Engineer: A histidine on one helix of our target, the Escherichia coli restriction enzyme Eco47I, sits amid side chains from a 78-residue minibinder.

The target sequence is: MSKETSFVKNAEELAKQKMDAINPELSSKFKFLIKFLSQFPEACSKPRSKKMQNKVGQEEHIEYLARSFHESRLPRKPTPPTTVPDEVVSIVLNISFNIQPENLERIKEEHRLSMAAENIVGDLLERYLAEKLEPSGWIWCSGTSVKAVDFIHYDEKNNEWNLLQVKNRDNTENSSSSKIRDNTTIKKWFRTYSQRDATNWDNFPDEVSSKNLNEEDFRAFVKNYLVKII

The starting binder is: SLEFIKNYSPEQQRQIISLRQQMSDVTDQEYQVLEKAREAAEDDDDDEKRRRYAERGEELFNEWSSLLDQLVEVLNQN

In silico complex, binder last:
Amino acid sequence: MSKETSFVKNAEELAKQKMDAINPELSSKFKFLIKFLSQFPEACSKPRSKKMQNKVGQEEHIEYLARSFHESRLPRKPTPPTTVPDEVVSIVLNISFNIQPENLERIKEEHRLSMAAENIVGDLLERYLAEKLEPSGWIWCSGTSVKAVDFIHYDEKNNEWNLLQVKNRDNTENSSSSKIRDNTTIKKWFRTYSQRDATNWDNFPDEVSSKNLNEEDFRAFVKNYLVKII
Amino acid sequence: SLEFIKNYSPEQQRQIISLRQQMSDVTDQEYQVLEKAREAAEDDDDDEKRRRYAERGEELFNEWSSLLDQLVEVLNQN
Repeated sequence: MSKETSFVKNAEELAKQKMDAINPELSSKFKFLIKFLSQFPEACSKPRSKKMQNKVGQEEHIEYLARSFHESRLPRKPTPPTTVPDEVVSIVLNISFNIQPENLERIKEEHRLSMAAENIVGDLLERYLAEKLEPSGWIWCSGTSVKAVDFIHYDEKNNEWNLLQVKNRDNTENSSSSKIRDNTTIKKWFRTYSQRDATNWDNFPDEVSSKNLNEEDFRAFVKNYLVKII
Repeated sequence: SLEFIKNYSPEQQRQIISLRQQMSDVTDQEYQVLEKAREAAEDDDDDEKRRRYAERGEELFNEWSSLLDQLVEVLNQN
């Protein structure tokens, strides 16, 4: 039952071929994603379709992954809230300092909206980081094809993969794996602290990005993205 | 910050600090349950598990709301 293995010998050539038919601008990135999955097939997410589960690593599966990689990068209108609050953390501060009975229902609704928006903010965070990191050779693992890892980078000089998991909030990272194998380590980063009014941009891994990543720039990205979609 | 609560009695100060900590802990649980519901849907393909976590999330929101009501009562005592 452990089929592993499983990507065909010419998987990288198929990756290029399939992505060239869909979006040639992604062919190089998708080829590296398939290179990664060929080397670490245990990192490949299980397809939802039973039929496709029997085809993991074969041509039909690689074509499916190519479509998913492309389609998940397309602009997508958030649902169900159409806006993301600018300062979720400030809601907690307002509760602490300026709570009046007439504001209670608004505060409760804002808390509920923050919970509903968490997946949307997580997606927007990944899109922001993709815009900042991919020009430097990182690859956003769009399309839920890779477990636990959101960004990969192949260091050709050392024949090593650099792996990054990002989360919007601390204490929500996938705790089931900090490695794919003994010699690979997933670096983990989160944007916001769960118990403090602070963000974590100062601790973004220095070796991952040469660009200045910060909360103001991320918020500007989010506003610009939402204005374009709406 | 705790500076603003110095005008309350020591008993009220302890209650305010306790309620704020409980609300923060409930908020952490809410986000953890959201992540588990997402994992159930995306990684495990298990709708019953996702629903159970979603129901737990609603229970936690109600608990958070109750704690907020209590905090506001203490902050506005006559």

How do they meet?

Analyst: That histidine, His111, touches Thr27 and Glu30 on the binder's second helix and Phe61 and Trp64 on its third. Every structure and binding outcome we discuss is computed rather than measured.

Engineer: What does Ser24→Gln + Trp64→Tyr do?

Analyst: The pair is expected to hurt. On the second helix, Gln24 loses serine's faint touch on target Gln195. Trp64 rests against target Lys108 and His111, whereas the smaller tyrosine reaches only His111. The binder shifts, and its Asp28 loses a salt bridge to target Arg169. Neither substitution can be blamed alone.

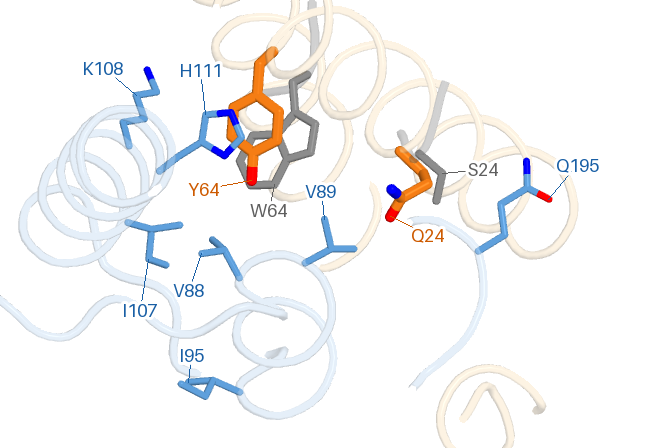
Ser24→Gln + Trp64→Tyr near target Lys108, His111 and Gln195, with old side chains gray, new ones orange and target residues blue. Throughout, dashed lines are the polar contacts of just the one model drawn; the discussion ignores those that don't recur across predictions.

Engineer: And Phe4→Ser + Tyr31→Leu?

Analyst: This variant is predicted to bind worse. Phe4, on the first helix, lies against target Ser96 and Phe97, while Tyr31, on the second, covers target Met115, Glu118 and Arg169. With both rings gone, the binder cannot be placed reliably, possibly because too much packing surface is lost.

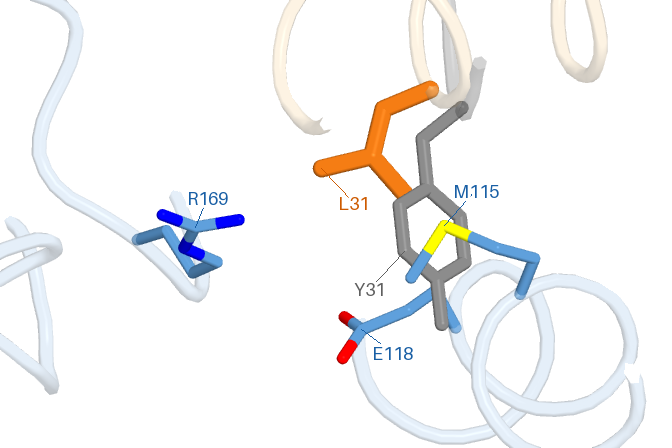
Tyr31→Leu beside target Met115, Glu118 and Arg169, with the old binder laid onto the new pose.

Engineer: What about Arg20→Leu?

Analyst: Predicted binding is essentially unchanged. This second-helix arginine hydrogen-bonds to target Ser96; leucine cannot, and only grazes target Leu93. The bond seems dispensable, and the starting design remains the incumbent.

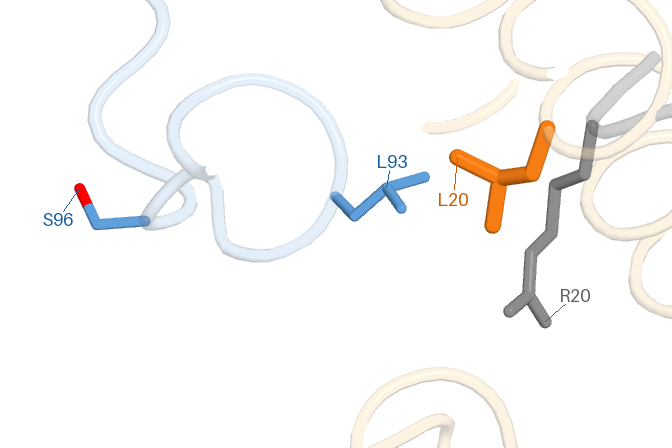
Arg20→Leu near target Leu93 and Ser96.

Engineer: How does Trp64→Arg fare?

Analyst: It is far inferior by the score. The broad ring against target Lys108 and His111 gives way to a flexible, positively charged chain, and no dependable binding arrangement emerges. Lost aromatic packing is a likely cause, perhaps compounded by repulsion from the lysine.

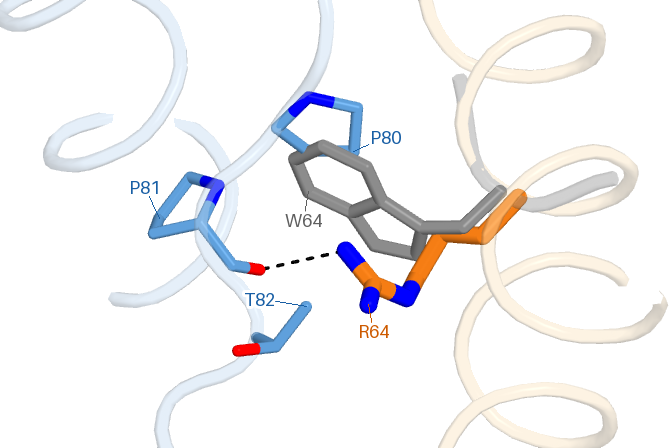
Trp64→Arg with target Pro80, Pro81 and Thr82, the old binder superimposed on the new pose.

Engineer: What happens with Ala41→Asn?

Analyst: The predicted effect is negative. Either residue, late in the second helix, hydrogen-bonds through its backbone to target Arg48. Elsewhere, binder Asp44 gains a salt bridge to target Lys46, while binder Leu34 leaves target Glu118. These contacts do not clearly explain the decline.

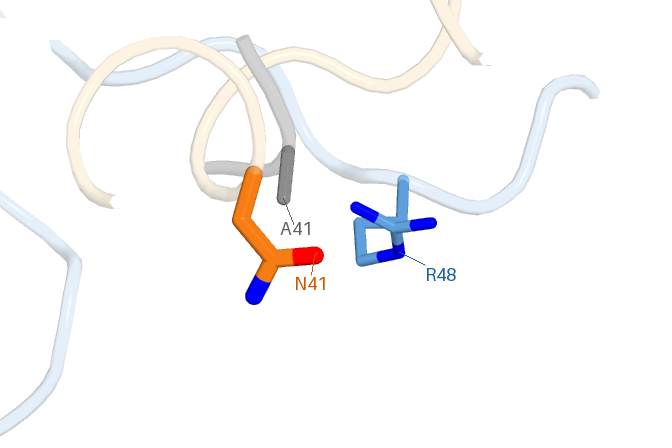
Ala41→Asn beside target Arg48.

Engineer: And Tyr31→Leu by itself?

Analyst: It is predicted to diminish binding. The binder's placement is uncertain even with Phe4 intact, so no new contacts can be trusted. In this background, leucine apparently cannot replace the flat ring spanning target Met115, Glu118 and Arg169.

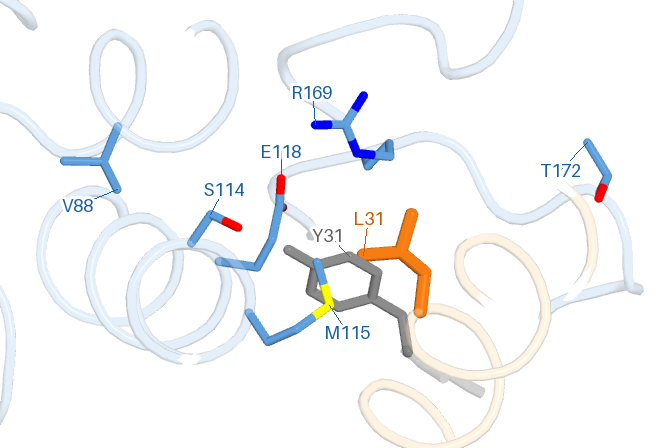
Tyr31→Leu among target Ser114, Met115, Glu118 and Arg169.

Engineer: What does Glu35→Asp give?

Analyst: It is about level by the score. The shorter acid, on the second helix, keeps the salt bridge to target Lys167 and the contact with target Thr172, suggesting that either length can reach. The starting design is still the incumbent.

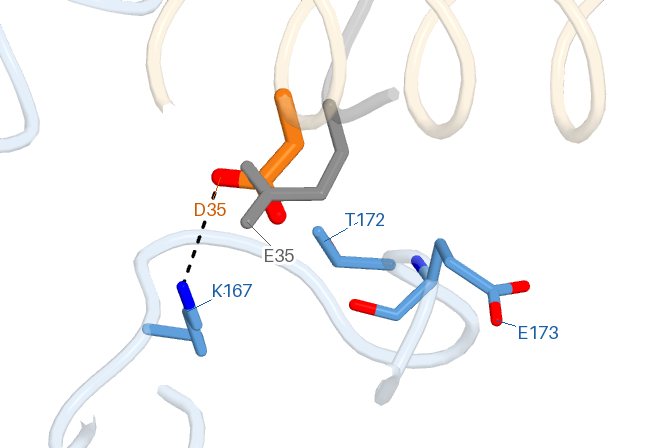
Glu35→Asp near target Lys167, Thr172 and Glu173.

Engineer: How about Asp25→His + Phe61→Asp?

Analyst: That is expected to hurt badly. In the incumbent, second-helix Asp25 hydrogen-bonds to target Gln195, and Phe61 nestles against target Lys108, His111 and Arg112. The variant has no trustworthy placement. An acid might look suited to those basic neighbors, but lysine and arginine also have long hydrocarbon stems that a ring can cover. Losing that cover may matter, though the two substitutions are not separated.

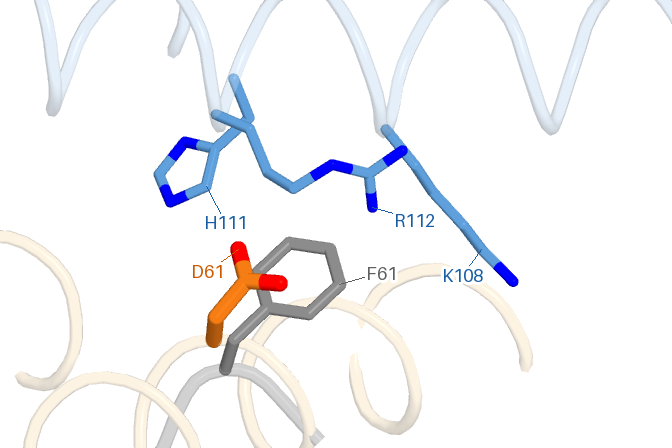
Phe61→Asp with target Lys108, His111 and Arg112.

Engineer: And Leu34→Gln?

Analyst: This substitution is predicted to boost binding. Leucine, on the second helix, touches target Met115 and Glu118. Glutamine stays against Met115 and adds a hydrogen bond to its backbone, plausibly satisfying a polar group that leucine cannot. Farther along, binder Asp43 gains a backbone-to-backbone hydrogen bond with target Lys46. This variant becomes the incumbent.

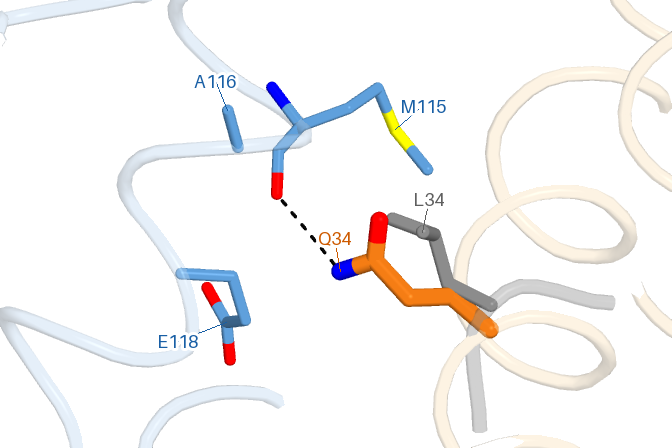
Leu34→Gln beside target Met115, Ala116 and Glu118.

Engineer: On that incumbent, what does Tyr31→Leu + Asp45→Gly do?

Analyst: The predicted effect is positive, and both substitutions carry forward. Leu31 keeps tyrosine's target partners, Met115, Glu118 and Arg169. In the binder's loop, Asp45 touches target Lys46 and Arg48 and hydrogen-bonds to target Gln53; glycine instead uses its backbone to bond with Gln53 and the backbone of Lys46. Binder Asp47 also gains a salt bridge to target Arg48. Glycine's flexibility may let the loop settle. Leucine's earlier showing points toward that reading, but neither substitution is isolated in this background.

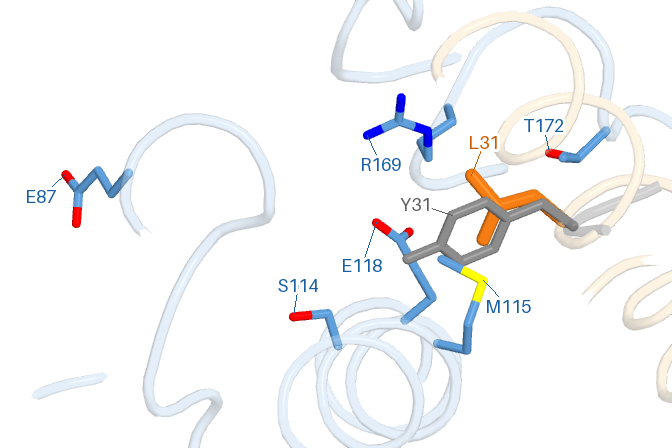
Tyr31→Leu near target Met115, Glu118, Arg169 and Thr172.

Engineer: What about Glu35→Asp + Asp43→Asn?

Analyst: The expected effect is neutral, so the incumbent stays. Asp35 retains target Lys167 and Thr172. At the end of the second helix, Asn43 keeps the contacts with target Lys46 and Lys147 but loses aspartate's hydrogen bond to the backbone of target Ala148. Binder Asp28 regains a salt bridge to target Arg169 that the incumbent lacks, so gains and losses may cancel.

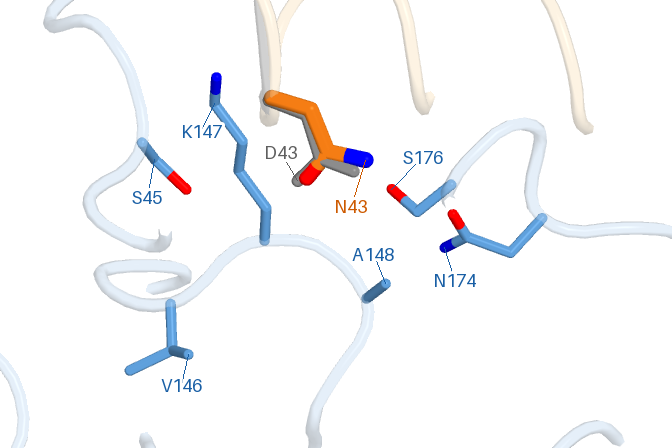
Asp43→Asn near target Val146, Lys147 and Ala148.

Engineer: How does Leu31→Tyr + Asp47→Pro compare?

Analyst: It is predicted to bind about equally well, and neither substitution is kept. Tyrosine holds leucine's contacts and adds a hydrogen bond to target Ser114. Proline, early in the third helix, gives up Asp47's salt bridge to target Arg48. One change could be offsetting the other.

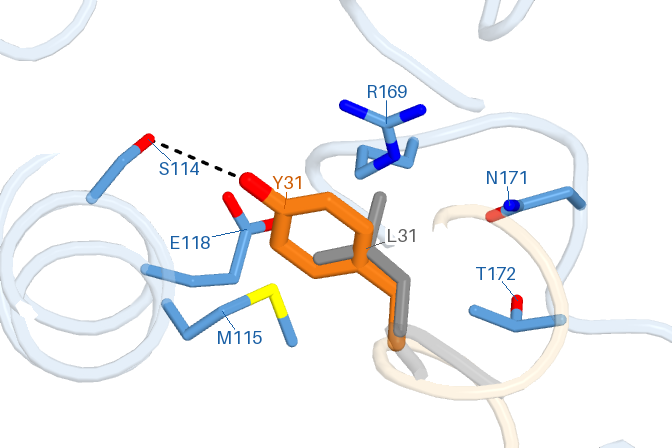
Leu31→Tyr among target Ser114, Met115, Glu118 and Arg169.

Engineer: And Leu31→Tyr + Glu35→Asp?

Analyst: This variant is slightly superior by the score and becomes the incumbent. Both positions keep their target partners: Met115, Glu118 and Arg169 for the ring, Lys167 and Thr172 for the acid. Nearby, binder Asp28 recovers its bonds to target Arg169 and Ser194, and binder Gln34 again leans on target Met115. The small gain may come from those neighbors fitting more snugly, and it belongs to the pair.

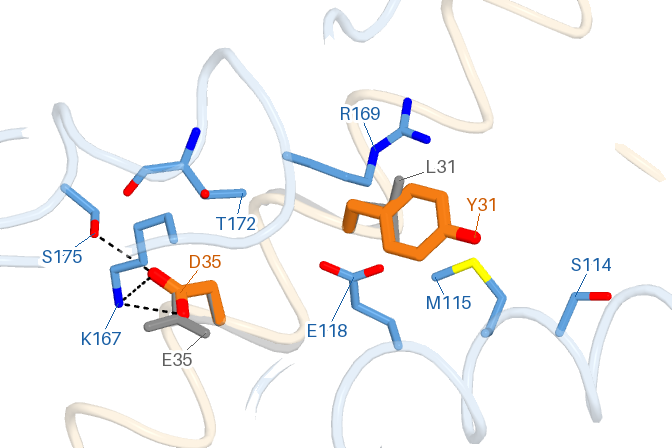
Leu31→Tyr + Glu35→Asp with target Met115, Glu118, Lys167, Arg169 and Thr172.

Engineer: What happens with Asp28→Tyr + Trp64→Asn?

Analyst: It is predicted to bind far worse. On the second helix, Tyr28 trades aspartate's salt bridge to target Arg169 and hydrogen bonds to target Ser194 and Gln195 for packing and a bond to the backbone of target Asp170. Asn64 hydrogen-bonds to target His111 but no longer covers it or Lys108. The new bonds seem poor compensation for a lost charge pair and a lost ring, though each substitution's share is unknown.

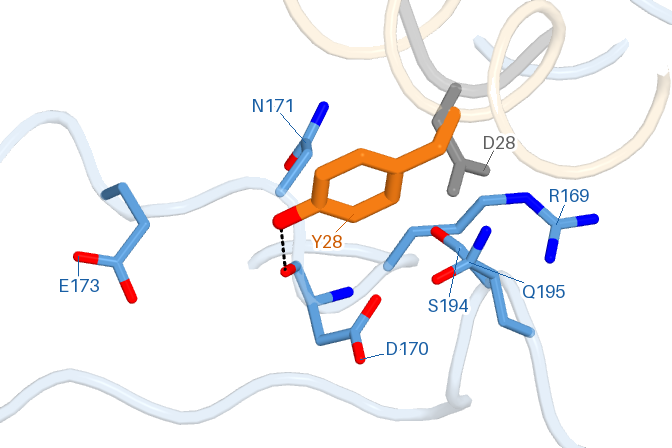
Asp28→Tyr near target Arg169, Asp170, Asn171, Ser194 and Gln195.

Engineer: Which design is best overall?

Analyst: The incumbent, which differs from the start by Leu34→Gln + Glu35→Asp + Asp45→Gly, with Tyr31 restored. It is predicted to bind far better than the starting design, with moderate confidence in the modelled interface.

Its sequence is: SLEFIKNYSPEQQRQIISLRQQMSDVTDQEYQVQDKAREAAEDDGDDEKRRRYAERGEELFNEWSSLLDQLVEVLNQN

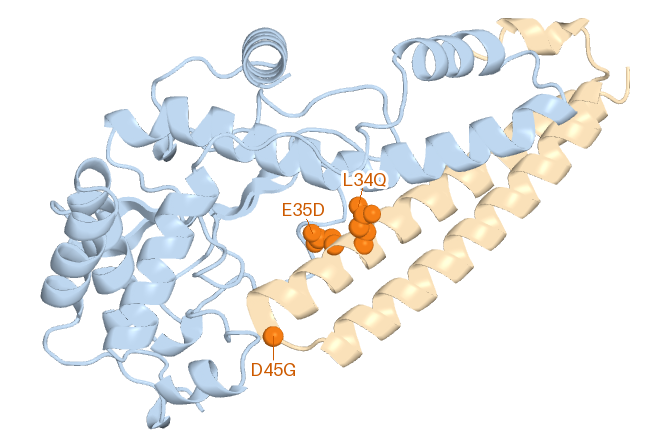
The whole final complex, with the target pale blue, the binder pale orange and side chains that differ from the start as orange spheres.

Engineer: So what does this target want from a binder?

Analyst: The predictions favor large aromatics at binder positions 61 and 64, covering target His111 and Lys108. The evidence is firmest for Trp64, since Phe61 changes only as part of a pair. Binder Leu68 and Val72 extend that nonpolar face toward target Leu104, although no variant tests them.

Around target Met115, they favor a hydrogen-bonding glutamine at binder position 34 and lean toward tyrosine at 31, where tolerance of leucine depends on the background. Acids at binder positions 28, 35 and 47 pair with target Arg169, Lys167 and Arg48, respectively, with either acid serving at 35. Glycine at binder position 45 appears to suit backbone bonding to target Lys46.

They disfavor asparagine at binder position 41 and, much more strongly, variants that replace the rings at 61 or 64 with charged or small polar side chains.